# Mutational analysis of an antibody Fv designed against a Brevibacillus nucleotidyltransferase domain

The target is a nucleotidyltransferase domain-containing protein from Brevibacillus, and the sequence used here may represent a single domain of it. The site comprises the N-terminal helix, a second helical stretch and the neighboring loops. It is a largely polar surface with several lysine and arginine side chains.

Target sequence: MHRQSIMNRIEQDLLKDSNILSVFYGGSIGNQNTDLHSDIDLRIVVKDEFYEEYLALKKQRAKNWGNVLFYEDDPLANYSVAHFSSFIKVDSFYYRAEDMQPSMVTS

Starting antibody Fv: VH: EVKLEESGGGLVQPGGSMKLSCVASGFTFKDYVMNWVRQSPEKGLEWVAEIYQIGGKIGTHYAESVKGRFTISRDDSKSSVYLQMNNLRPEDTGIYYCTRQEGLLLSYWGQGTLVTVSA VL: DIVLTQSPASLAVSLGQRATISCRASESDDDEEPPPVNWFQQKPGQPPKLLIYSTSVLMSGVPARFSGSGSGTDFSLNIHPMEEDDIAMYFCQQSDIDSYTFGGGTKLEIK

Backbone model:
């Protein structure tokens, strides 16, 4: 229920953002396997000219999806790890279109 | 610069029809979710309708108070969004704003066009 | 249906003092993640302007004297110190699945 409400909000937020080219789930959700690494493993492909802006605001973006208690902070990483008050963990990975070349897309 | 310019408002009698237009510039229009939001002294701000495209398919949603009477549409070749309003009621009176949505945020607003529904 | 109840409907604050505007959401399902709140400012003759999103995140160019807070069903907008430029209507707003709800508004004036 909490996981699904967060996923619904993620989808409304990201699919209605025109600077985001693609959104998909990785890991257990992508395969409908529950849960070896995170509750939600989110992959976000951003227009090249907006990538640095989106990466700089990766933590703020997660606040659109619910009440974040804390982050596992790495300011140089291309991802954000947000822990919600419901104990759901969301890993968000940010890519440029350039990053999605064939060898990278087949991951 | 993002610009949204509404037009087509005016005075109309109850039961009548009116079509609003919003012309957009300064961005790639086809990529964005667009909304209509109205404002009246009695009801304040009320969201009216949204139109979006996901996977090449047009999607729309309406506030319950206008469902079945109002139709939102878009013409990407003209960078325009429209609101066809039928069977108008006095409570539909207000300023109608066109908005560009970003994710969950209603972040850009036009100046609005006044619709008055009065006998 | 979500209902957002703002209080007070009108507020007068002396220059330099703190203005606090409250927004209460109708209770949501315990099984769902509570949605955040956005805040809009509307000056006379202008459209609403997004001020704060995700409860506490300031839009670019918004002065640091504005702040937002809250969780669950109870949210607030604070302005400290109050300045003449802050005279406006303020609206809270929540986005939910396929809908967008606004509070009734609060008129903020200089005392």
């Amino acid at each position: 229920m909490h996981r699904q409400s967060i996923m619904n909000r993620i989808e409304q937020d990201l699919l209605k953002d025109s600077n985001i080219l693609s959104v998909f789930y990785g890991g257990s959700i992508g395969n409908q396997n529950t849960d070896l690494h995170s509750d939600i493993d989110l992959r976000i492909v951003v227009k090249d000219e907006f990538y640095e802006e989106y990466l700089a605001l990766k933590k703020q973006r997660a606040k659109n999806w619910g009440n974040v208690l804390f982050y596992e902070d790495d300011p140089l990483a291309n991802y954000s790890v947000a822990h919600f008050s419901s104990f759901i963990k969301v890993d968000s990975f940010y890519y440029r279109a350039e990053d999605m070349q064939p060898s990278m897309v087949t991951s | 610069e993002v610009k949204l310019e509404e037009s087509g408002g005016g005075l109309v009698q109850p039961g009548g029809s009116m079509k609003l237009s919003c012309v957009a510039s300064g961005f790639t229009f086809k990529d964005y979710v667009m909304n209509w939001v109205r404002q009246s002294p009695e009801k304040g701000l009320e969201w009216v309708a949204e139109i979006y495209q996901i996977g090449g398919k047009i999607g729309t949603h309406y506030a319950e108070s206008v469902k079945g009477r109002f139709t939102i549409s878009r013409d990407d070749s003209k960078s325009s969004v429209y609101l066809q309003m039928n069977n108008l009621r006095p409570e539909d009176t207000g300023i109608y704003y066109c908005t560009r949505q970003e994710g969950l945020l209603l972040s850009y607003w036009g100046q609005g066009t006044l619709v008055t529904v009065s006998a | 249906d979500i209902v957002l109840t703002q209080s007070p409907a009108s507020l007068a604050v002396s220059l330099g003092q703190r203005a606090t505007i409250s927004c209460r959401a109708s209770e949501s399902d315990d099984d769902e993640e509570p949605p955040p709140v956005n805040w809009f400012q509307q000056k006379p003759g202008q459209p609403p302007k997004l001020l704060i999103y995700s409860t506490s995140v300031l839009m670019s160019g918004v002065p640091a004297r504005f702040s937002g807070s809250g969780s669950g069903t109870d949210f607030s907008l604070n302005i400290h110190p109050m300045e003449e430029d802050d005279i406006a209507m303020y609206f809270c707003q929540q986005s939910d699945i396929d809908s967008y709800t606004f509070g009734g508004g609060t008129k903020l004036e200089i005392k």

Binder residues carry the prefix H: for the heavy chain or L: for the light chain, and target residues carry none. Numbering runs sequentially along each chain and follows no antibody convention. Each variant is compared with its parent, the best design up to that point. All structures and binding effects described here, however plausible, are computed and have not been measured.

## 1. L:D30S + L:P35Y

L:D30S + L:P35Y is predicted to impair binding. Both positions lie in CDR-L1, where L:D30 only grazes H2 and L:P35 only grazes R9. The variant has no reliable pose, and such light contacts explain little, although losing a proline may loosen the loop.

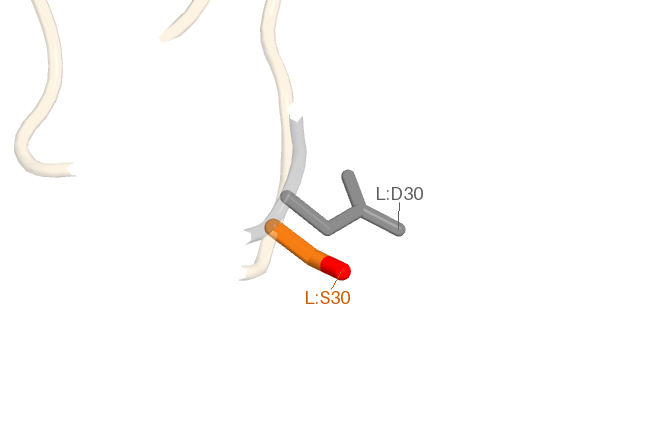
The L:D30S site, with the old side chain gray and the new one orange; target residues, blue in other close-ups, are too distant to appear. In every panel, a dashed line is a polar contact in that particular model; the text follows the consensus of the predictions, so the two can differ.

## 2. H:L104E + L:S56V

The calculation disfavors H:L104E + L:S56V. In the parent, H:L104 of CDR-H3 lies against Q12 and D13 and hydrogen-bonds to D13 through its backbone, while L:S56 of CDR-L2 scarcely reaches K63. The variant cannot be placed with confidence, but a glutamate beside D13 would plausibly be repelled.

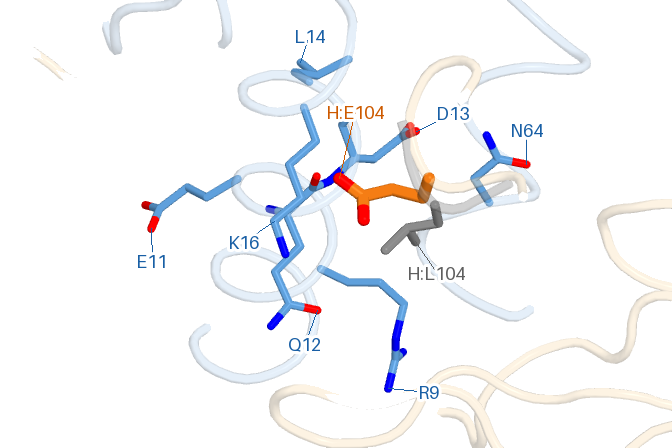
H:L104E overlaid on the parent's pose, near Q12, D13 and K16.

## 3. L:P36E + L:Y53W

L:P36E + L:Y53W gives a poorer predicted binder. L:P36 of CDR-L1 rests on N64 in the parent, and the framework residue L:Y53 brushes Q60 and N64. No dependable pose emerges. A flexible, charged glutamate and a bulky indole may each fit badly around N64.

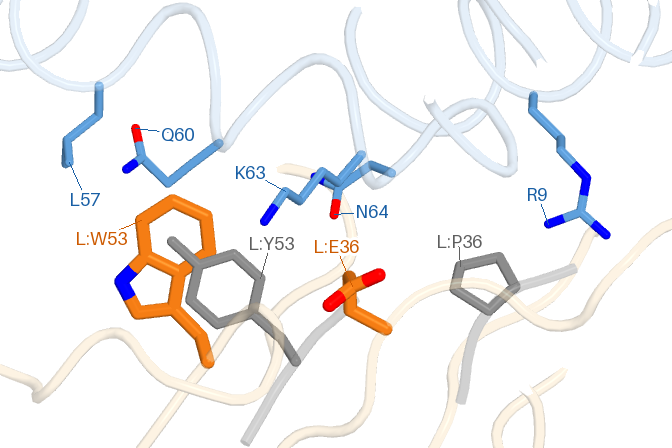
L:P36E + L:Y53W, with Q60, K63 and N64.

## 4. L:S54R + L:I97A

By the model, L:S54R + L:I97A is less likely to bind. The small L:S54 of CDR-L2 sits against K63 and hydrogen-bonds to both the backbone and side chain of N64, while L:I97 of CDR-L3 contacts N8 and Q12. The new geometry is uncertain, but arginine would bring bulk and positive charge next to a lysine, and alanine offers less packing surface.

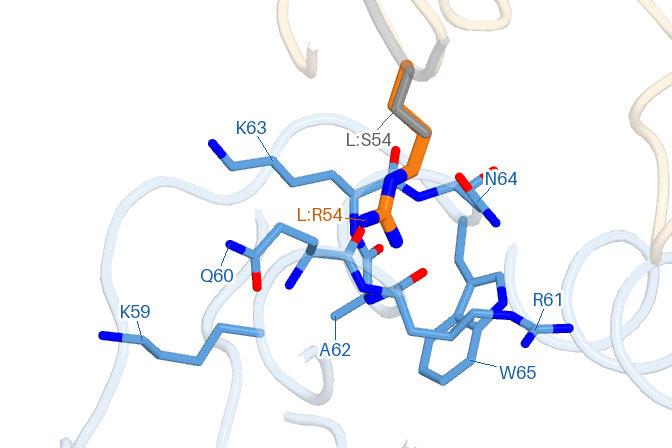
L:S54R overlaid on the parent's pose, near Q60, K63 and N64.

## 5. H:E50L + L:E33M

H:E50L + L:E33M is disfavored by the calculation. H:E50 of CDR-H2 forms a salt bridge with K16 in the parent. L:E33 of CDR-L1 nestles among I6, G66 and F84, hydrogen-bonding to S86 and the backbone of N67, while its own backbone bonds to S5 and R9. Neither hydrophobic replacement can reproduce a carboxylate's polar contacts, which may be why no convincing pose is found.

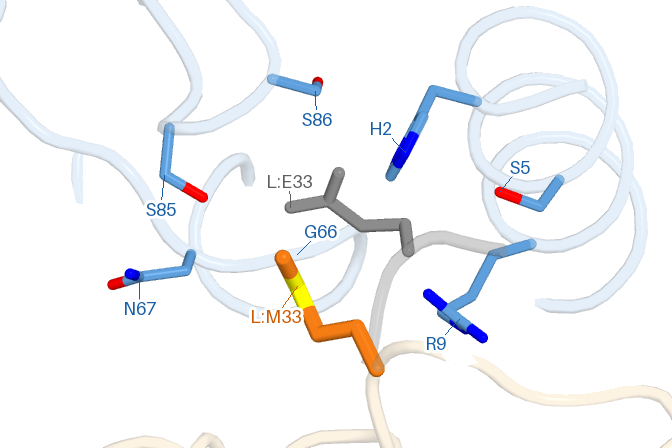
L:E33M overlaid on the parent's pose, with S5, R9, G66, N67 and S86.

## 6. H:E50Y + L:P36T

Predicted binding declines with H:E50Y + L:P36T. Tyrosine removes the charge that pairs with K16, and threonine replaces the proline ring that meets N64. The variant's placement is unresolved. Both positions have now been changed in two disfavored variants, though neither has been tested alone.

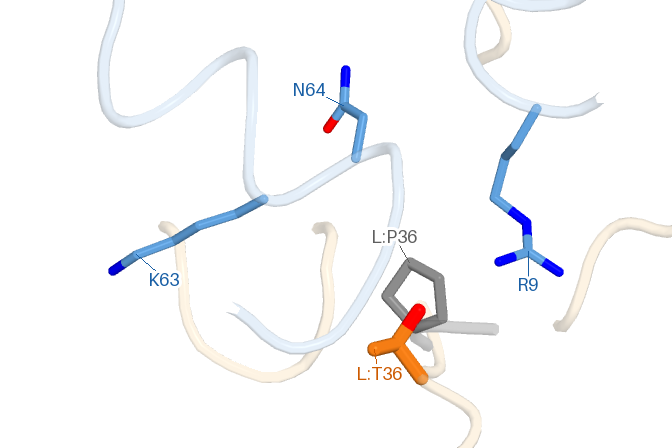
L:P36T overlaid on the parent's pose, beside R9, K63 and N64.

## 7. H:V33N + H:L104Y

The variant H:V33N + H:L104Y is a poorer predicted binder. In the parent, H:V33 of CDR-H1 leans on K16 and H:L104 covers Q12 and D13. Aliphatic side chains may suit this helix face better than a polar amide or a large ring, but there is no trustworthy pose to confirm it.

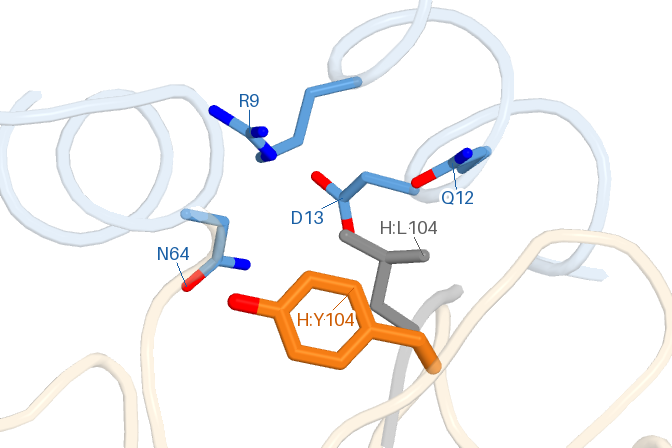
H:L104Y, with R9, Q12, D13 and N64.

## 8. H:Y52N + L:V57T

H:Y52N + L:V57T is strongly favored by the calculation and becomes the parent. In CDR-H2, H:N52 only skims K16, as the tyrosine does. In CDR-L2, valine's packing against Q60 gives way to light threonine contacts with Q60 and K63, and elsewhere H:D31 loses its packing with S18. Both new residues are small and polar, which may suit the edge of an interface, but the contacts do not explain so large a gain.

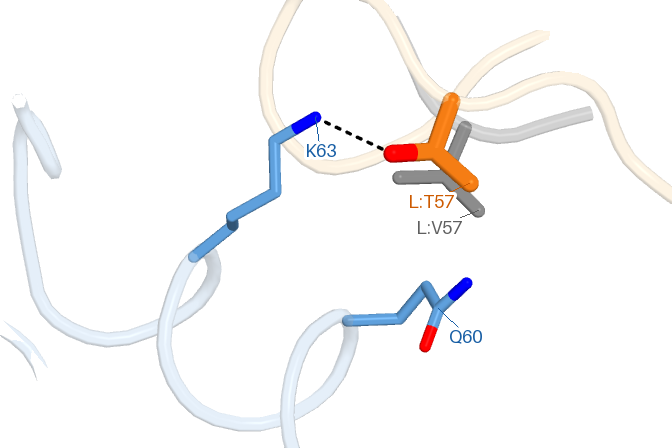
L:V57T, beside Q60 and K63.

## 9. L:D96E + L:I97N

L:D96E + L:I97N is predicted to improve binding, and both CDR-L3 mutations are carried forward. L:D96 has no stable target contact, whereas L:E96, one methylene longer, forms a salt bridge with R9. L:N97 gives up the isoleucine's packing on N8 and only brushes Q12. The new charge pair is the likelier cause, although the mutations are not separated.

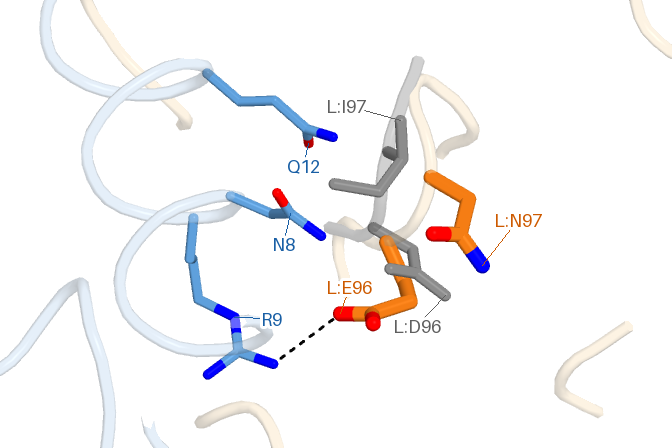
L:D96E + L:I97N, with N8, R9 and Q12.

## 10. H:Q101W + L:T57I

By the model, H:Q101W + L:T57I is far less likely to bind. H:Q101 of CDR-H3 hardly meets K16, but tryptophan presses against D13, K16 and D17. L:I57 contacts K63, whereas the current parent's threonine rests on Q60.

New contacts appear around N64 and G66, yet H:Y32 loses its hydrogen bond and packing with S18, and H:G103 loses its backbone bond to K16. The indole may lever the heavy-chain loops out of position, so that added packing costs established hydrogen bonds.

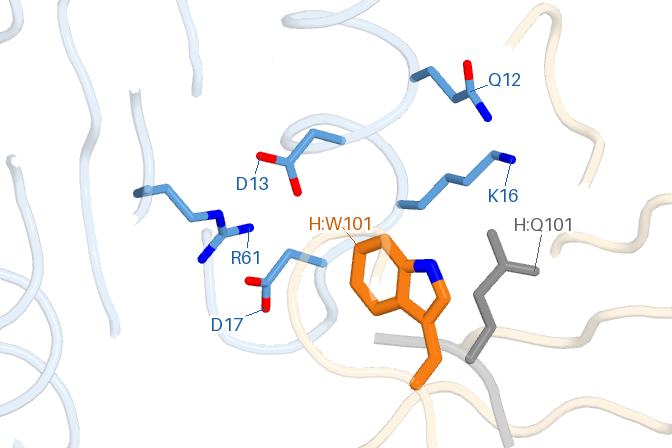
H:Q101W, with D13, K16 and D17.

## 11. H:L104R + L:N97T

H:L104R + L:N97T yields a much poorer predicted binder, which docks differently. H:L104 lies against R9, Q12 and D13, but the arginine ends up loosely beside A56, K59 and P75. L:T97 leaves the vicinity of Q12 for hydrogen bonds with Q60 and K63. A long cation may be poorly accommodated near R9, and the new contacts reflect a relocation of the whole Fv.

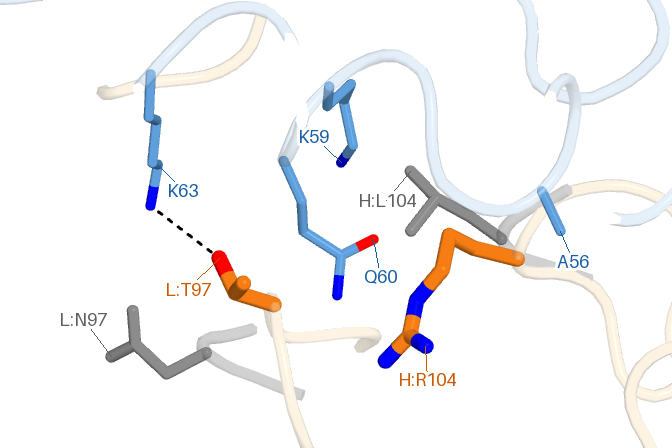
H:L104R + L:N97T, with the parent overlaid on the new pose near A56, K59, Q60 and K63.

## 12. H:E102Q + L:S56D

The calculation favors H:E102Q + L:S56D, which becomes the parent. In CDR-H3, a glutamate that merely grazes K16 becomes a glutamine that lies against D17 and hydrogen-bonds to D17 and S18, including the S18 backbone. The amide can donate hydrogen bonds where a carboxylate would probably be repelled by D17.

Meanwhile, L:D56 turns a marginal contact with K63 into a salt bridge, and L:E33 gains a bond to S85. Either mutation, or both, could account for the gain.

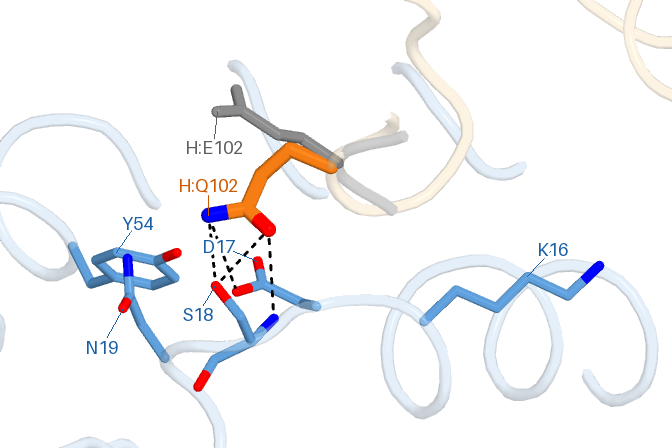
H:E102Q, with K16, D17 and S18.

## 13. L:E33Q + L:P34Y

L:E33Q + L:P34Y is predicted to impair binding. L:Q33 only rests on S5, abandoning the glutamate's packing and its hydrogen bonds, including those to N67, S85 and S86. L:Y34, like the proline, is peripheral to G66 and N67. L:S95 gains a backbone bond to R9, but L:D30 and L:D31 lose theirs to H2. The lost charge, the lost proline or both seem to unseat CDR-L1.

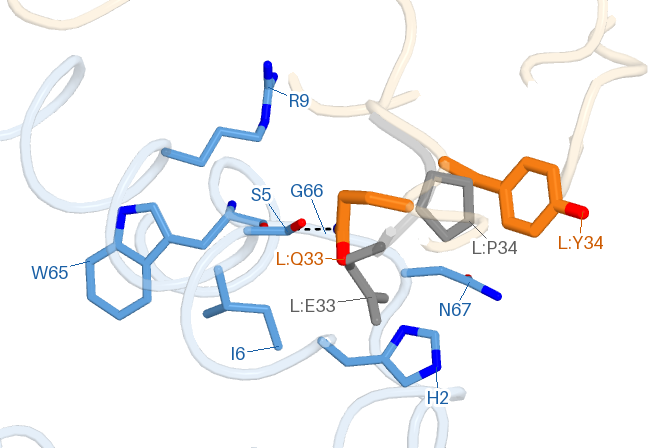
L:E33Q + L:P34Y, with H2, S5, R9, G66 and N67.

## 14. L:D31S + L:S54N

With L:D31S + L:S54N, the model finds binding less likely. L:D31 of CDR-L1 contacts M1 and pairs backbone to backbone with H2, whereas serine keeps only a faint contact with H2. L:N54 still meets K63 and bonds to the N64 side chain, but it bonds to the backbone of Q60 in place of that of N64. Either lost main-chain interaction could be responsible.

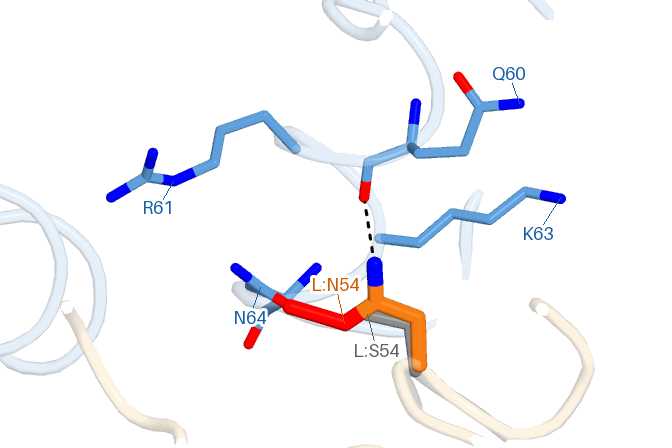
L:S54N, among Q60, R61, K63 and N64.

## 15. H:D31T + L:P36T

H:D31T + L:P36T is strongly disfavored by the calculation. In CDR-H1, H:T31 loses the salt bridge to K47 and most contact with S18. L:T36 only skims K63 and N64, where proline sits firmly on N64. H:L104 shifts from R9 toward N64, H:Q102 loses its bond to the S18 backbone, and L:E32 no longer lies against S5. These scattered changes suggest a disturbance across the interface.

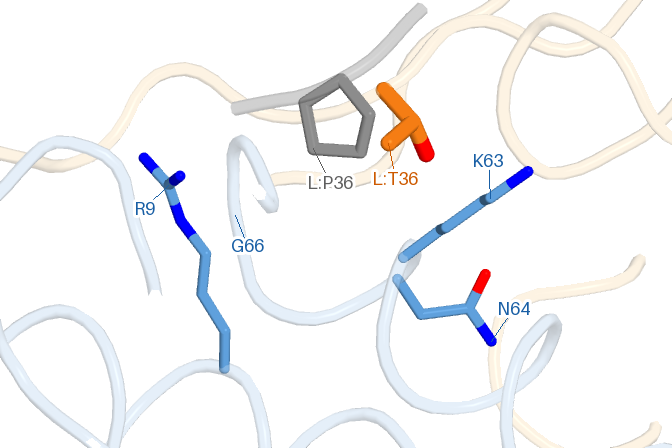
L:P36T, with R9, K63, N64 and G66.

## 16. H:D31K + L:D31G

H:D31K + L:D31G leaves predicted binding essentially unchanged, and the parent is retained. H:K31 forfeits the K47 salt bridge and scarcely reaches S18. L:G31 loses the M1 contact but preserves the backbone bond to H2.

Unless the mutations offset each other, neither aspartate side chain is essential. This points indirectly to L:P36T as the more damaging mutation in variant 15.

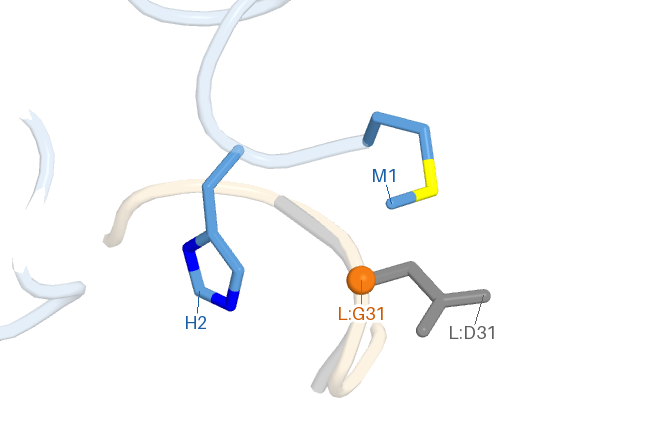
L:D31G, beside M1 and H2.

## 17. L:Y53N + L:D98N

L:Y53N + L:D98N produces a better predicted binder and is carried forward. L:N53 exchanges the tyrosine's packing on Q60 for a hydrogen bond to N64. In CDR-L3, L:N98 hydrogen-bonds to Q12 and K16, replacing a backbone bond to Q12 and a salt bridge with K16.

H:I54 now packs against K16 and L:P35 against R9, while H:L104 trades R9 for N64 and L:Y100 loses its bond to K16. Compact amides appear to suit these polar surroundings, although their separate contributions are unknown.

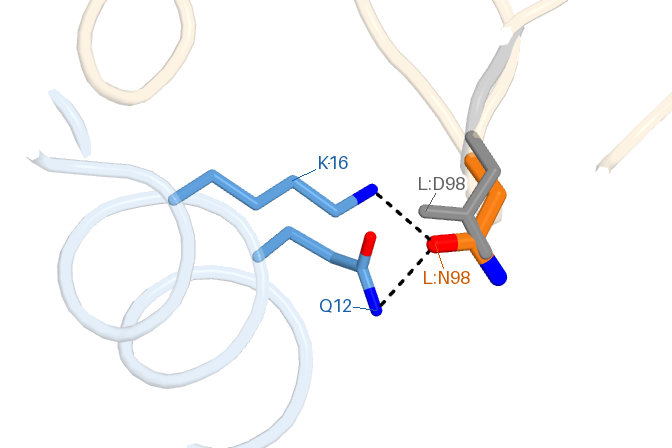
L:D98N, with Q12 and K16.

## 18. H:Y32K + L:E33D

The calculation disfavors H:Y32K + L:E33D. In CDR-H1, H:K32 still touches S18 but lacks the tyrosine's hydrogen bond. L:D33 keeps bonds to R9, S85 and S86, yet loses those to S5 and N67 and the packing against G66 and F84. The H:D31 salt bridge and the L:D30 bond to H2 also disappear. Aspartate may be too short to span this pocket, though the lysine could contribute too.

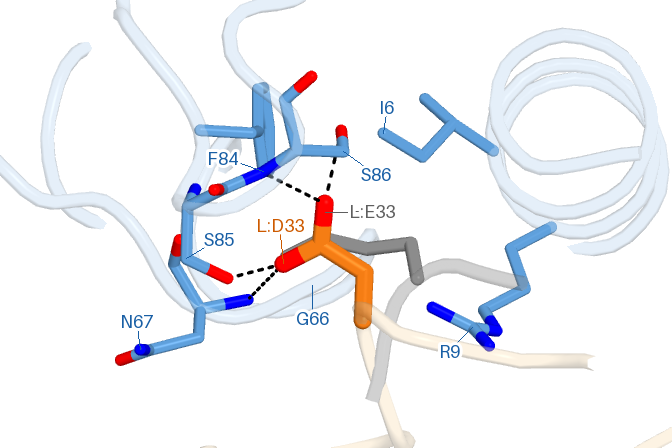
L:E33D, with I6, G66, N67, F84, S85 and S86.

## The resulting design

Variant 17 is the best design overall, a far better predicted binder than the starting Fv, with a confidently modelled interface. It carries H:Y52N + H:E102Q + L:Y53N + L:S56D + L:V57T + L:D96E + L:I97N + L:D98N.

Final sequence: VH: EVKLEESGGGLVQPGGSMKLSCVASGFTFKDYVMNWVRQSPEKGLEWVAEINQIGGKIGTHYAESVKGRFTISRDDSKSSVYLQMNNLRPEDTGIYYCTRQQGLLLSYWGQGTLVTVSA VL: DIVLTQSPASLAVSLGQRATISCRASESDDDEEPPPVNWFQQKPGQPPKLLINSTDTLMSGVPARFSGSGSGTDFSLNIHPMEEDDIAMYFCQQSENNSYTFGGGTKLEIK

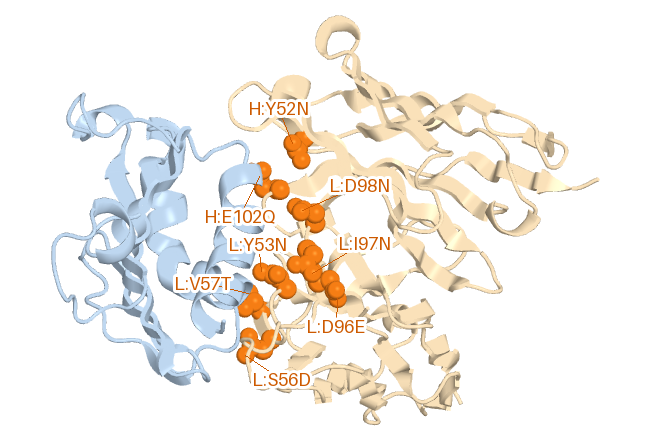
The final complex, with the target pale blue, the binder pale orange and side chains that differ from the start as orange spheres.

## What the target asks of a binder

Because every variant carries two mutations, preferences at single positions remain inferences. Along the N-terminal helix, the predictions favor leucine at H:104 against Q12 and D13, with H:V33, H:E50, L:N98 and the H:G103 backbone gathered around K16. Just beyond the helix, they favor a neutral amide at H:102 for D17 and S18, and tyrosine at H:32 for S18.

In CDR-L1, they favor glutamate at L:33 in the pocket formed by I6, G66, N67 and F84 to S86, retention of the prolines, particularly L:P36, and an intact backbone bond to H2. Around K63 and N64, small polar residues fare best: L:N53, L:S54 and the acidic L:D56. Glutamate at L:96 also accompanies a predicted gain, although its salt bridge to R9 is not among the final contacts.

The predictions argue against charged or aromatic residues at H:104, extra bulk at H:101 or L:54, and removing the carboxylate of H:E50 or L:E33. Not every salt bridge needs keeping, since those of H:D31 and L:D98 appear dispensable. Overall, the model favors modestly sized side chains that complement the local polar groups and leave the main-chain hydrogen bonds in place.